Reading a Charged and Greasy Surface: Binder Design Against a VOC Family Protein

How can one small protein satisfy a surface that is greasy in one spot and charged in the next? The target is a VOC family protein, and the sequence below may be only one domain of it. The site mixes acidic side chains, basic ones, a histidine and several nonpolar residues, spread over helices, strands and loops. A binder has to cover the nonpolar patches without burying a charge that has no partner. The starting point is a minibinder of 86 residues that meets the site mostly with its first helix, helped by a loop and the first strand. All structures here are modelled, and whether a mutation helps or hurts binding is computed, not measured.

Target sequence: MNHVSISAPDLDASIRFYTHVFGMERVPAPKFPDQIVAWLRLGDQQLHLFQREGAPQYHHFALDVDDFEAAYLKMRELEITDEATFLSGIRELPGGEAQMYLRDPGGNLVEVNWPDASSLDRSVVTDMVRLVDVVPQDAEGHAARLYTAGGNRATQERLGQG

Starting design: GRRAREADEDDIYELFMKIHSRVRKRGAKATTSYDEGSGTITIPKRLAPYVADAIEEAREDFDVDVEEFERGGELYLSIRVRLRRR

Computed backbone of the complex, before any changes:
């Protein structure tokens, strides 16, 4: 994946959000005749912001973070978690991954993922809901994974390269 | 909890993210602008009760000026937050 483009009606708020909260770097963007934009970078991918209304209610993208517990505490402190769109906002999946949801200043839904919920300190992450406790899973559901082995190599460094 | 370290520009950004979130959750819009050592967030005046505690807490660490203005028949608050001079 090369980039995602999202609405940012308060462009400066959105730039500060992604640079401050997620460590994205602002990069040069061209001028366009029909909209004001900003381009951000995270690793080898970009997030594009355009100064217009129109955040979708359910569509989202996901970000990986270095420290899920720190992200969780920050999202709670900033009061930006989204607990209204999906079940609890913070979930453990049948495959053992964790996910949580937030809304950016434009109202876009953003997901934050973690590969191993069992590695999390539950005295810190106190309100995670296990999906298997809410809805029965069949064999397919138990086999589902957020992280695909050998899958999307465009966003990952190759093993053995360092 | 309260900390002893001096407030910086990042604390302004975090305050405004919280205010922006509260305003958006109530179906309204906030507008921000930032300058060196300061920022301004503009909200509809009707949202003032929902951000008042955050503003009063911010006065512990920042110089805060609140001004009211009217645009298009609606009242707004302009909330300017500045780092204190050394």
């Amino acid at each position: 994946m090369n980039h995602v483009s999202i609405s940012a009606p308060d462009l400066d708020a959105s730039i500060r959000f992604y640079t401050h909260v997620f460590g994205m770097e602002r990069v040069p963007a061209p001028k366009f005749p029909d909209q004001i934009v900003a381009w951000l970078r995270l690793g080898d991918q970009q997030l594009h912001l355009f100064q217009r209304e129109g955040a979708p209610q359910y569509h989202h993208f996901a970000l990986d973070v270095d420290d899920f517990e720190a992200a969780y505490l920050k999202m709670r402190e900033l009061e930006i978690t989204d607990e209204a769109t999906f079940l609890s906002g913070i979930r453990e999946l049948p495959g053992g991954e964790a996910q949580m949801y937030l809304r950016d200043p434009g109202g876009n839904l953003v997901e934050v993922n973690w590969p191993d919920a069992s590695s999390l300190d539950r005295s810190v992450v106190t309100d995670m809901v296990r999906l298997v406790d809410v809805v029965p899973q069949d064999a397919e559901g138990h086999a589902a994974r957020l992280y695909t082995a050998g899958g999307n190599r465009a966003t990952q460094e190759r093993l053995g390269q360092g | 909890g309260r900390r002893a370290r001096e407030a910086d520009e990042d604390d302004i950004y975090e305050l405004f993210m919280k205010i922006h979130s509260r305003v958006r959750k109530r179906g309204a819009k906030a507008t921000t602008s930032y300058d060196e050592g300061s920022g301004t967030i503009t909200i509809p005046k009707r949202l003032a009760p929902y951000v008042a505690d955050a503003i009063e807490e911010a006065r512990e660490d920042f110089d805060v000026d609140v001004e009211e203005f009217e645009r298009g028949g609606e009242l707004y608050l302009s909330i300017r937050v500045r780092l204190r001079r050394r």

The starting design is the first baseline. Each question names the mutations in a design; try to answer before reading on.

What happens when the binder's Lys18, on the first helix, becomes Val, and Asp53, on the second helix, becomes Ala?

Prediction: predicted affinity rises, and this design becomes the baseline. Lys18 lies against the target's Glu79, whereas Val18 lies against the target's Leu78. A likely reason is that a nonpolar side chain suits Leu78 better than a charged one would. Position 53 has no steady target contact before or after, so its share is unknown. Nearby, the binder's Met17 also gains packing on the target's Arg16 and Leu78, while Tyr13 loses a hydrogen bond to Arg16.

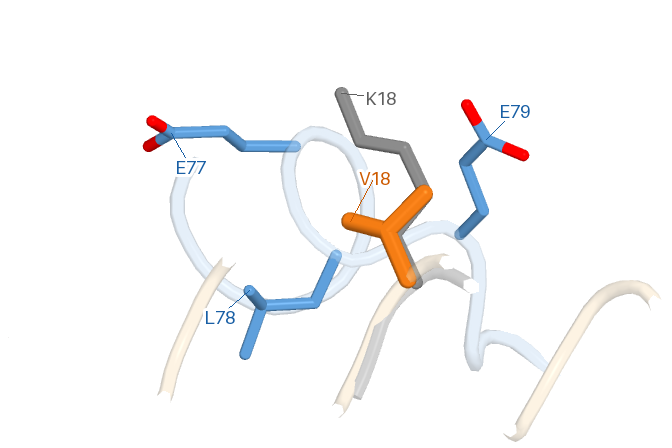
Lys18 to Val, with the old side chain in gray, the new one in orange and the target's Glu77, Leu78 and Glu79 in blue. These views use one predicted model apiece and draw its polar contacts as dashes; the text counts only contacts that most of the models share.

Two neighbors on the first helix change next: Tyr13 to Phe and Glu14 to Asp. Does the binder gain or lose?

Prediction: predicted affinity falls sharply, and the baseline stays. Phe13 keeps the packing on the target's Arg16 and adds Phe17 and His20. Asp14 keeps Glu14's hydrogen bond to His20 and salt bridge with Lys74, but no longer packs on either residue. The shorter acid may simply reach less of the surface. The binder's Met17 also loses packing on Arg16, His20 and Val21, and the pair cannot be separated here.

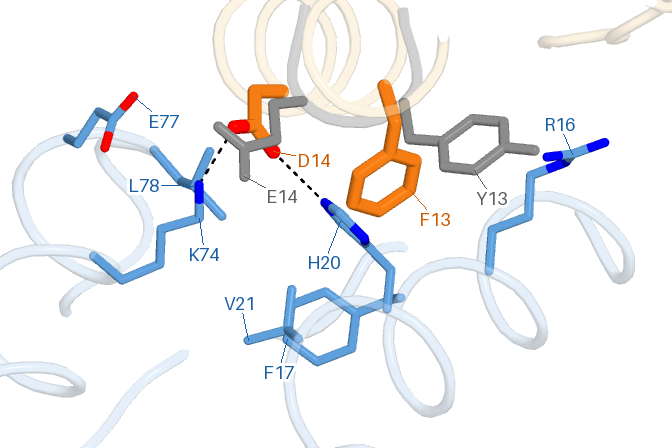
Tyr13 to Phe and Glu14 to Asp, beside the target's Arg16, Phe17, His20, Lys74 and Leu78.

Suppose Val18 grows by one carbon to Ile, while Ala30, in the loop after the first helix, becomes Val. Which way does the prediction go?

Prediction: a large fall in predicted affinity, so the baseline is unchanged. Ile18 still packs on the target's Leu78, and position 30 makes only marginal contact with the target's Asp10 either way. The binder's Thr32 loses a hydrogen bond to the backbone of the target's Ala13. That seems little for so large a drop, and the contacts do not settle which mutation is responsible.

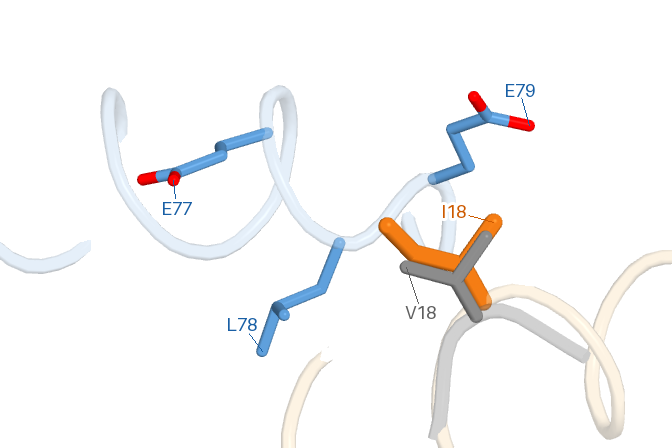
Val18 to Ile, beside the target's Glu77, Leu78 and Glu79.

Now Met17, in the middle of the first helix, becomes Ile, and Glu57, on the second helix, becomes Asp. Is this an improvement?

Prediction: predicted affinity rises, and this design is carried forward as the baseline. Met17 touches the target's Arg16, Phe17, His20, Val21 and Leu78; Ile17 keeps only Phe17 and Leu78. The binder's Tyr13 picks up packing on His20, while Thr32 loses its hydrogen bond to the backbone of Ala13. Position 57 has no steady target contact. A shorter list of contacts does not explain a gain, so the cause stays open.

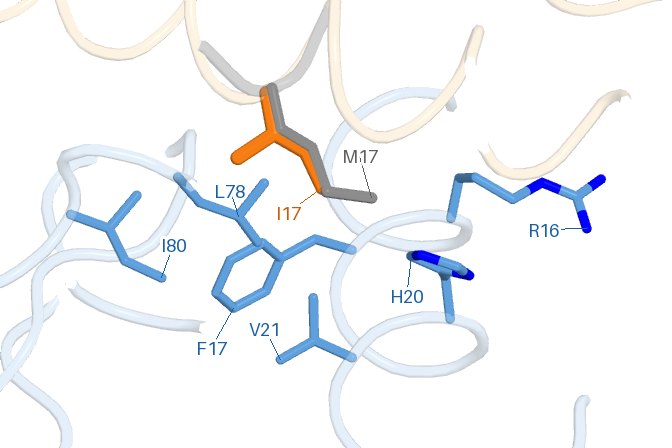
Met17 to Ile, beside the target's Arg16, Phe17, His20, Val21 and Leu78.

On this new baseline, how do Tyr13 to Phe and Glu14 to Asp fare together?

Prediction: predicted affinity falls, and the baseline holds. Phe13 again adds packing on the target's Phe17 while keeping Arg16 and His20. Asp14 again keeps its polar links to His20 and Lys74 but gives up packing on both. Thr32 of the binder also loses its packing on Ala13. The loss fits a shorter acid covering less surface, though Phe13 may contribute.

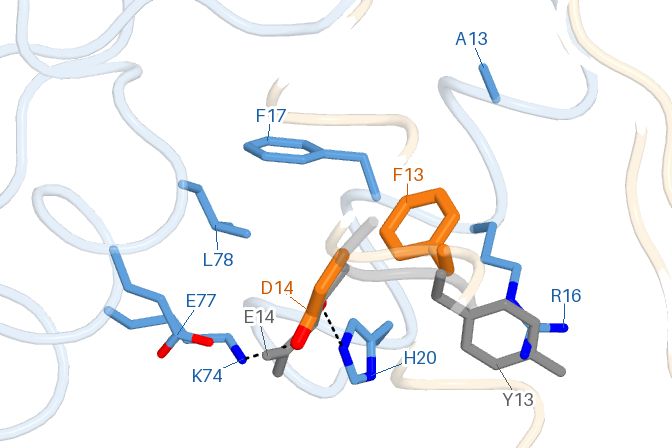
Tyr13 to Phe and Glu14 to Asp on the new baseline, beside the target's Ala13, Arg16, Phe17, His20 and Lys74.

Consider Arg2 to Lys, near the start of the chain, together with Ala30 to Asn in the loop. Up or down?

Prediction: down; predicted affinity falls and the baseline remains. Position 2 has no steady target contact. Asn30 packs on the target's Pro9, and the binder's Asp10 gains a salt bridge with the target's Arg16. Against that, Ile17 loses Phe17, His20 loses its hydrogen bond to the target's Asp10, and Arg24 loses Gly107. The new contacts apparently do not repay the old ones.

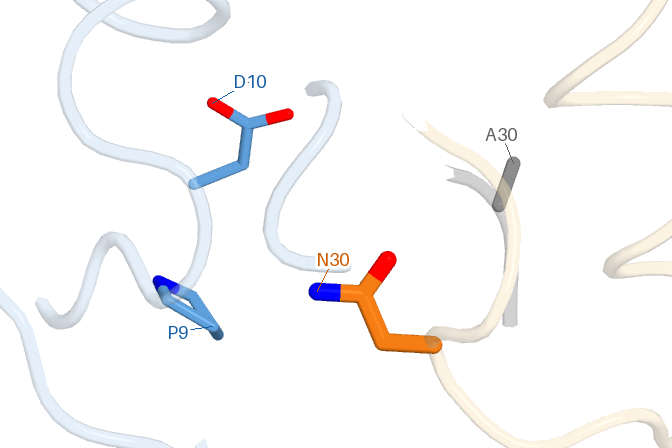
Ala30 to Asn, with the old binder laid onto the new pose, beside the target's Pro9 and Asp10.

What if Ala30 to Asn is paired instead with its loop neighbor, Lys29 to Gln?

Prediction: predicted affinity falls, leaving the baseline in place. Lys29 has a salt bridge with the target's Glu53; Gln29, which carries no charge, has no steady target contact. Asn30 only grazes Pro9 and Glu53. The binder shifts on the target, with the same three losses at Ile17, His20 and Arg24 as in the previous design. Losing the charge pair is a plausible cost, but Asn30 is present too.

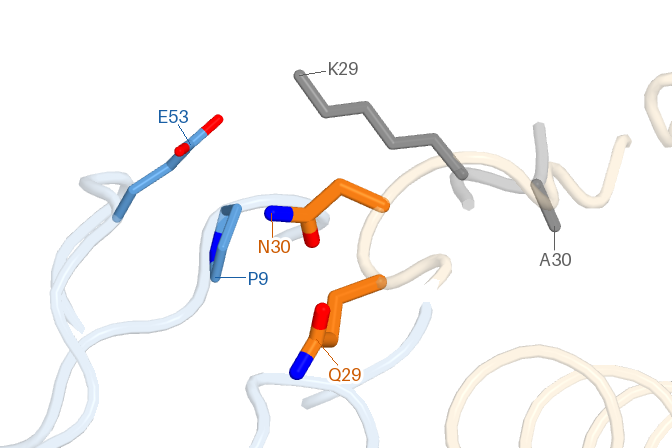
Lys29 to Gln and Ala30 to Asn, with the old binder laid onto the new pose, beside the target's Pro9 and Glu53.

Further along the first helix, Ser21 becomes Ala and Arg24 becomes Phe. What is the effect?

Prediction: predicted affinity falls steeply, and the baseline stands. The side chain of Ser21 forms a hydrogen bond to the backbone of the target's Glu79; Ala21 cannot, and only brushes Leu78, Glu79 and Ile80. Phe24 keeps Arg24's packing on the target's Arg103 and Gly107. The lost hydrogen bond is the clearest change, but the two mutations are not tested apart.

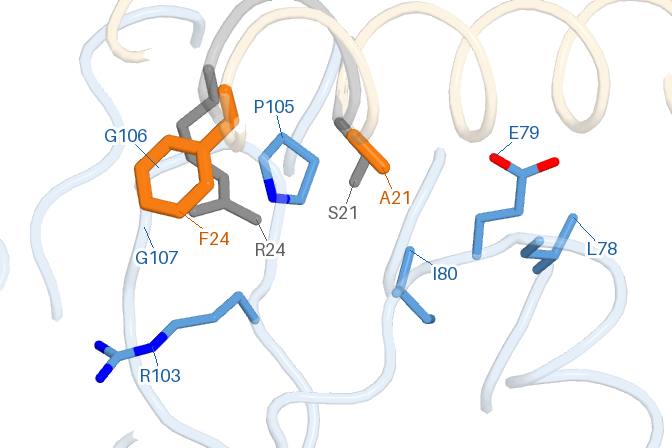
Ser21 to Ala and Arg24 to Phe, beside the target's Leu78, Glu79, Ile80, Arg103 and Gly107.

How does the binder respond to Glu14 to Ile on the helix plus Ala30 to Tyr in the loop?

Prediction: predicted affinity drops by a large margin, so the baseline does not move. The model cannot place this design reliably, so its new contacts cannot be read. In the baseline, Glu14 pairs with the target's Lys74 and hydrogen-bonds to His20, and an uncharged Ile can do neither. That may matter, although bulky Tyr30 could also contribute.

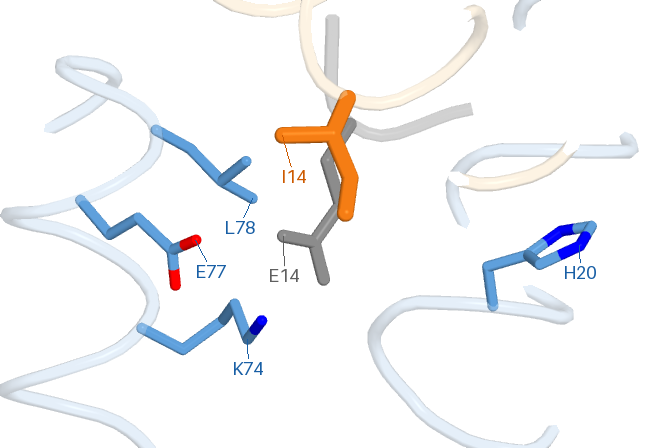
Glu14 to Ile, beside the target's His20, Lys74, Glu77 and Leu78.

The binder's own His20, on the first helix, becomes Asn, and Glu36, in a loop, becomes Pro. Better or worse?

Prediction: much worse in predicted affinity; the baseline is kept. His20 hydrogen-bonds to the target's Asp10 and packs on Asp10 and Pro105. Asn20 has only a hydrogen bond to the backbone of Pro105. The smaller side chain probably covers less of the target. Position 36 has no steady target contact, but a proline can disturb a loop, so it shares the doubt.

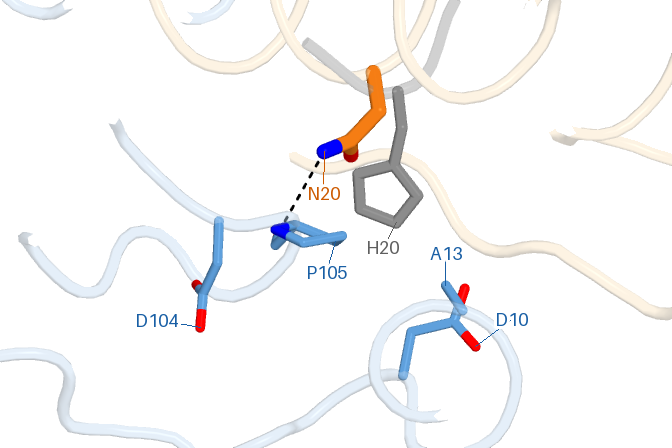
His20 to Asn, beside the target's Asp10, Ala13, Asp104 and Pro105.

Tyr13 to Phe returns, now with Arg46 to Glu on the second helix. What does this pairing do?

Prediction: predicted affinity falls, and the baseline is retained. Phe13 keeps Arg16 and His20 and adds Phe17, so its own packing looks no poorer. Elsewhere the binder's Glu14 loses packing on Lys74 and Thr32 loses Ala13. Position 46 has no steady target contact, which points toward Phe13 without proving it, and the contacts offer no firm reason.

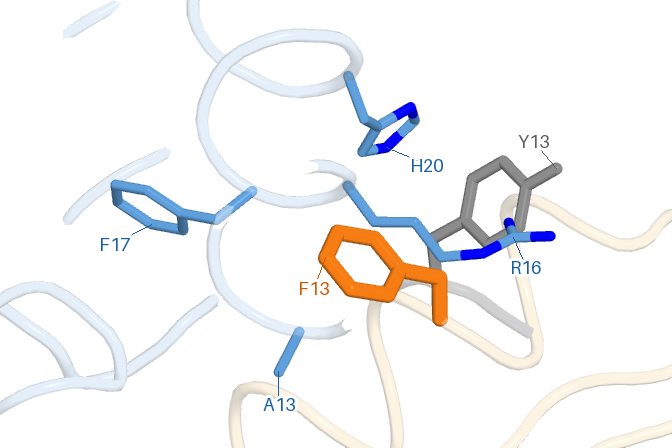
Tyr13 to Phe, beside the target's Ala13, Arg16, Phe17 and His20.

Val18 to Ile comes with Arg24 to Trp, both on the first helix. Does the binder tolerate them?

Prediction: it does not; predicted affinity falls heavily and the baseline stays. Ile18 keeps Leu78, but Trp24 packs only on the target's Gly107, where Arg24 also covers Arg103. The binder shifts, and Ile17 loses Phe17 while His20 loses its hydrogen bond to Asp10. The bulk of Trp may force the shift, but Ile18 cannot be excluded.

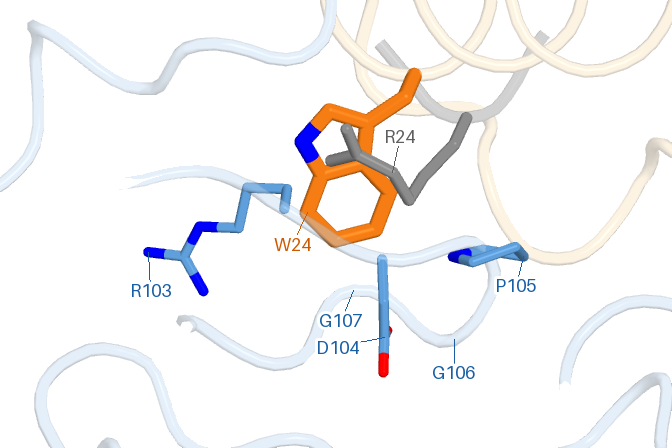
Arg24 to Trp, beside the target's Arg103, Asp104, Pro105, Gly106 and Gly107.

Take Glu14 to Asp with Arg46 to Ser. Is one carbon less at position 14 of any consequence?

Prediction: predicted affinity falls, and the baseline is unaltered. Asp14 keeps the hydrogen bond to the target's His20, the salt bridge with Lys74 and the packing on Leu78, but loses packing on His20 and Lys74. The reduced reach of Asp is the likely reason, since position 46 has no steady target contact.

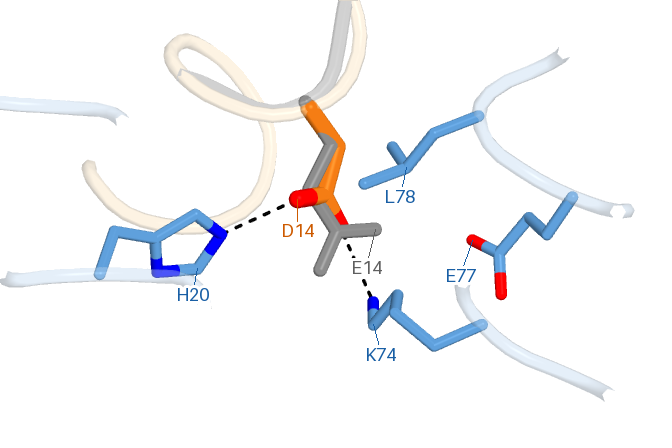
Glu14 to Asp, beside the target's His20, Lys74, Glu77 and Leu78.

Let Tyr13 become Lys, and Ser33, on the first strand, become Leu. What follows?

Prediction: a steep fall in predicted affinity, with the baseline kept. No dependable pose emerges, so the new contacts are unknown. Tyr13 packs on the target's Arg16 and His20, and Ser33 barely meets Asp12. Lys13 would put a positive charge near Arg16, a plausible source of repulsion, but Leu33 is not ruled out.

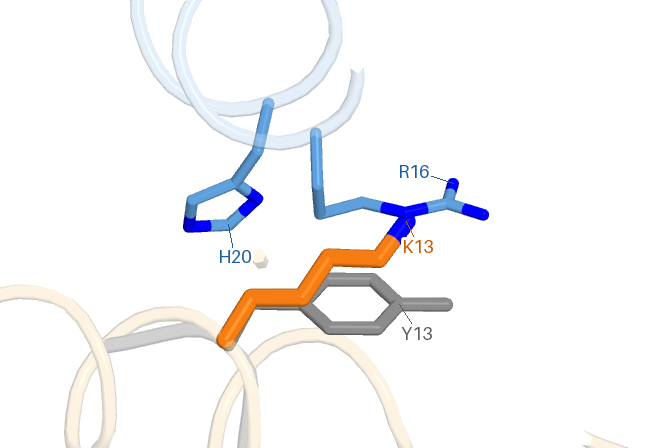
Tyr13 to Lys, with the variant laid onto the earlier design's pose, beside the target's Arg16 and His20.

Finally, Ala30 in the loop becomes Glu, and Tyr34, on the first strand, becomes Lys. Which way?

Prediction: predicted affinity falls far, and the baseline stands. Again the model gives no pose worth trusting. Tyr34 packs on the target's Arg16, and Ala30 sits near Asp10. Each mutation could bring like charges together, Lys34 with Arg16 and Glu30 with Asp10, and the two effects cannot be told apart.

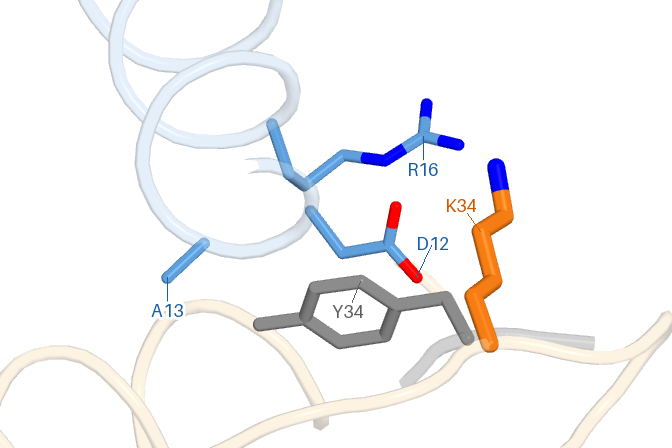
Tyr34 to Lys, with the variant laid onto the earlier design's pose, beside the target's Asp12, Ala13 and Arg16.

The best design overall is therefore the baseline carrying Lys18 to Val, Asp53 to Ala, Met17 to Ile and Glu57 to Asp. Its predicted affinity is far above that of the starting design, and its modelled interface is confident.

Final sequence: GRRAREADEDDIYELFIVIHSRVRKRGAKATTSYDEGSGTITIPKRLAPYVAAAIEDAREDFDVDVEEFERGGELYLSIRVRLRRR

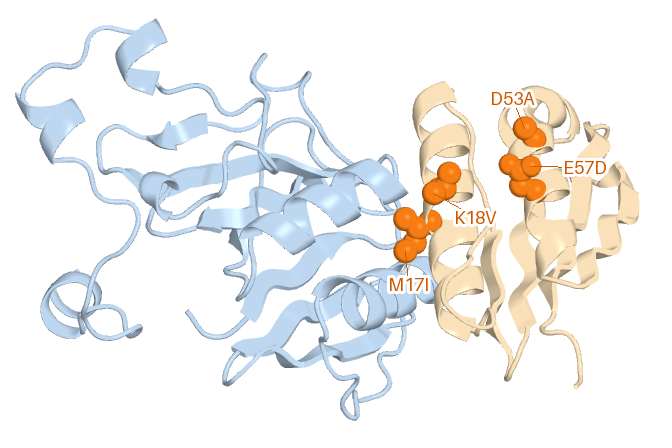
The whole final complex, with the target in pale blue, the binder in pale orange and the side chains that differ from the start as orange spheres.

What does this target want from a binder? The predictions favor a first helix that alternates nonpolar and polar roles. Positions 17 and 18 face Phe17 and Leu78 of the target and do best with Ile and Val; Ile at 18 appears only in designs that fall, though always with a partner mutation. Position 14 wants an acid with the reach of Glu, to pair with Lys74 and cover His20. Position 13 favors Tyr, with Phe weaker for reasons the contacts leave unclear.

Further along, His20 covers Asp10 and Pro105, Ser21 offers a hydrogen bond to the backbone of Glu79, and Arg24 lies along Arg103 and Gly107. Replacing any of them coincides with a large predicted loss, but never in isolation. Lys29 is worth keeping for its salt bridge with Glu53, and Tyr34 for its packing on Arg16. Position 30 seems to prefer small Ala, since Val, Asn, Tyr and Glu all appear in designs that fall, again with partners. The things to avoid are added positive charge near Arg16, a shortened or uncharged side chain opposite Lys74, and the assumption that more contacts mean tighter predicted binding: Phe13 adds packing without a gain, while Ile17 gives some up in a design that improves.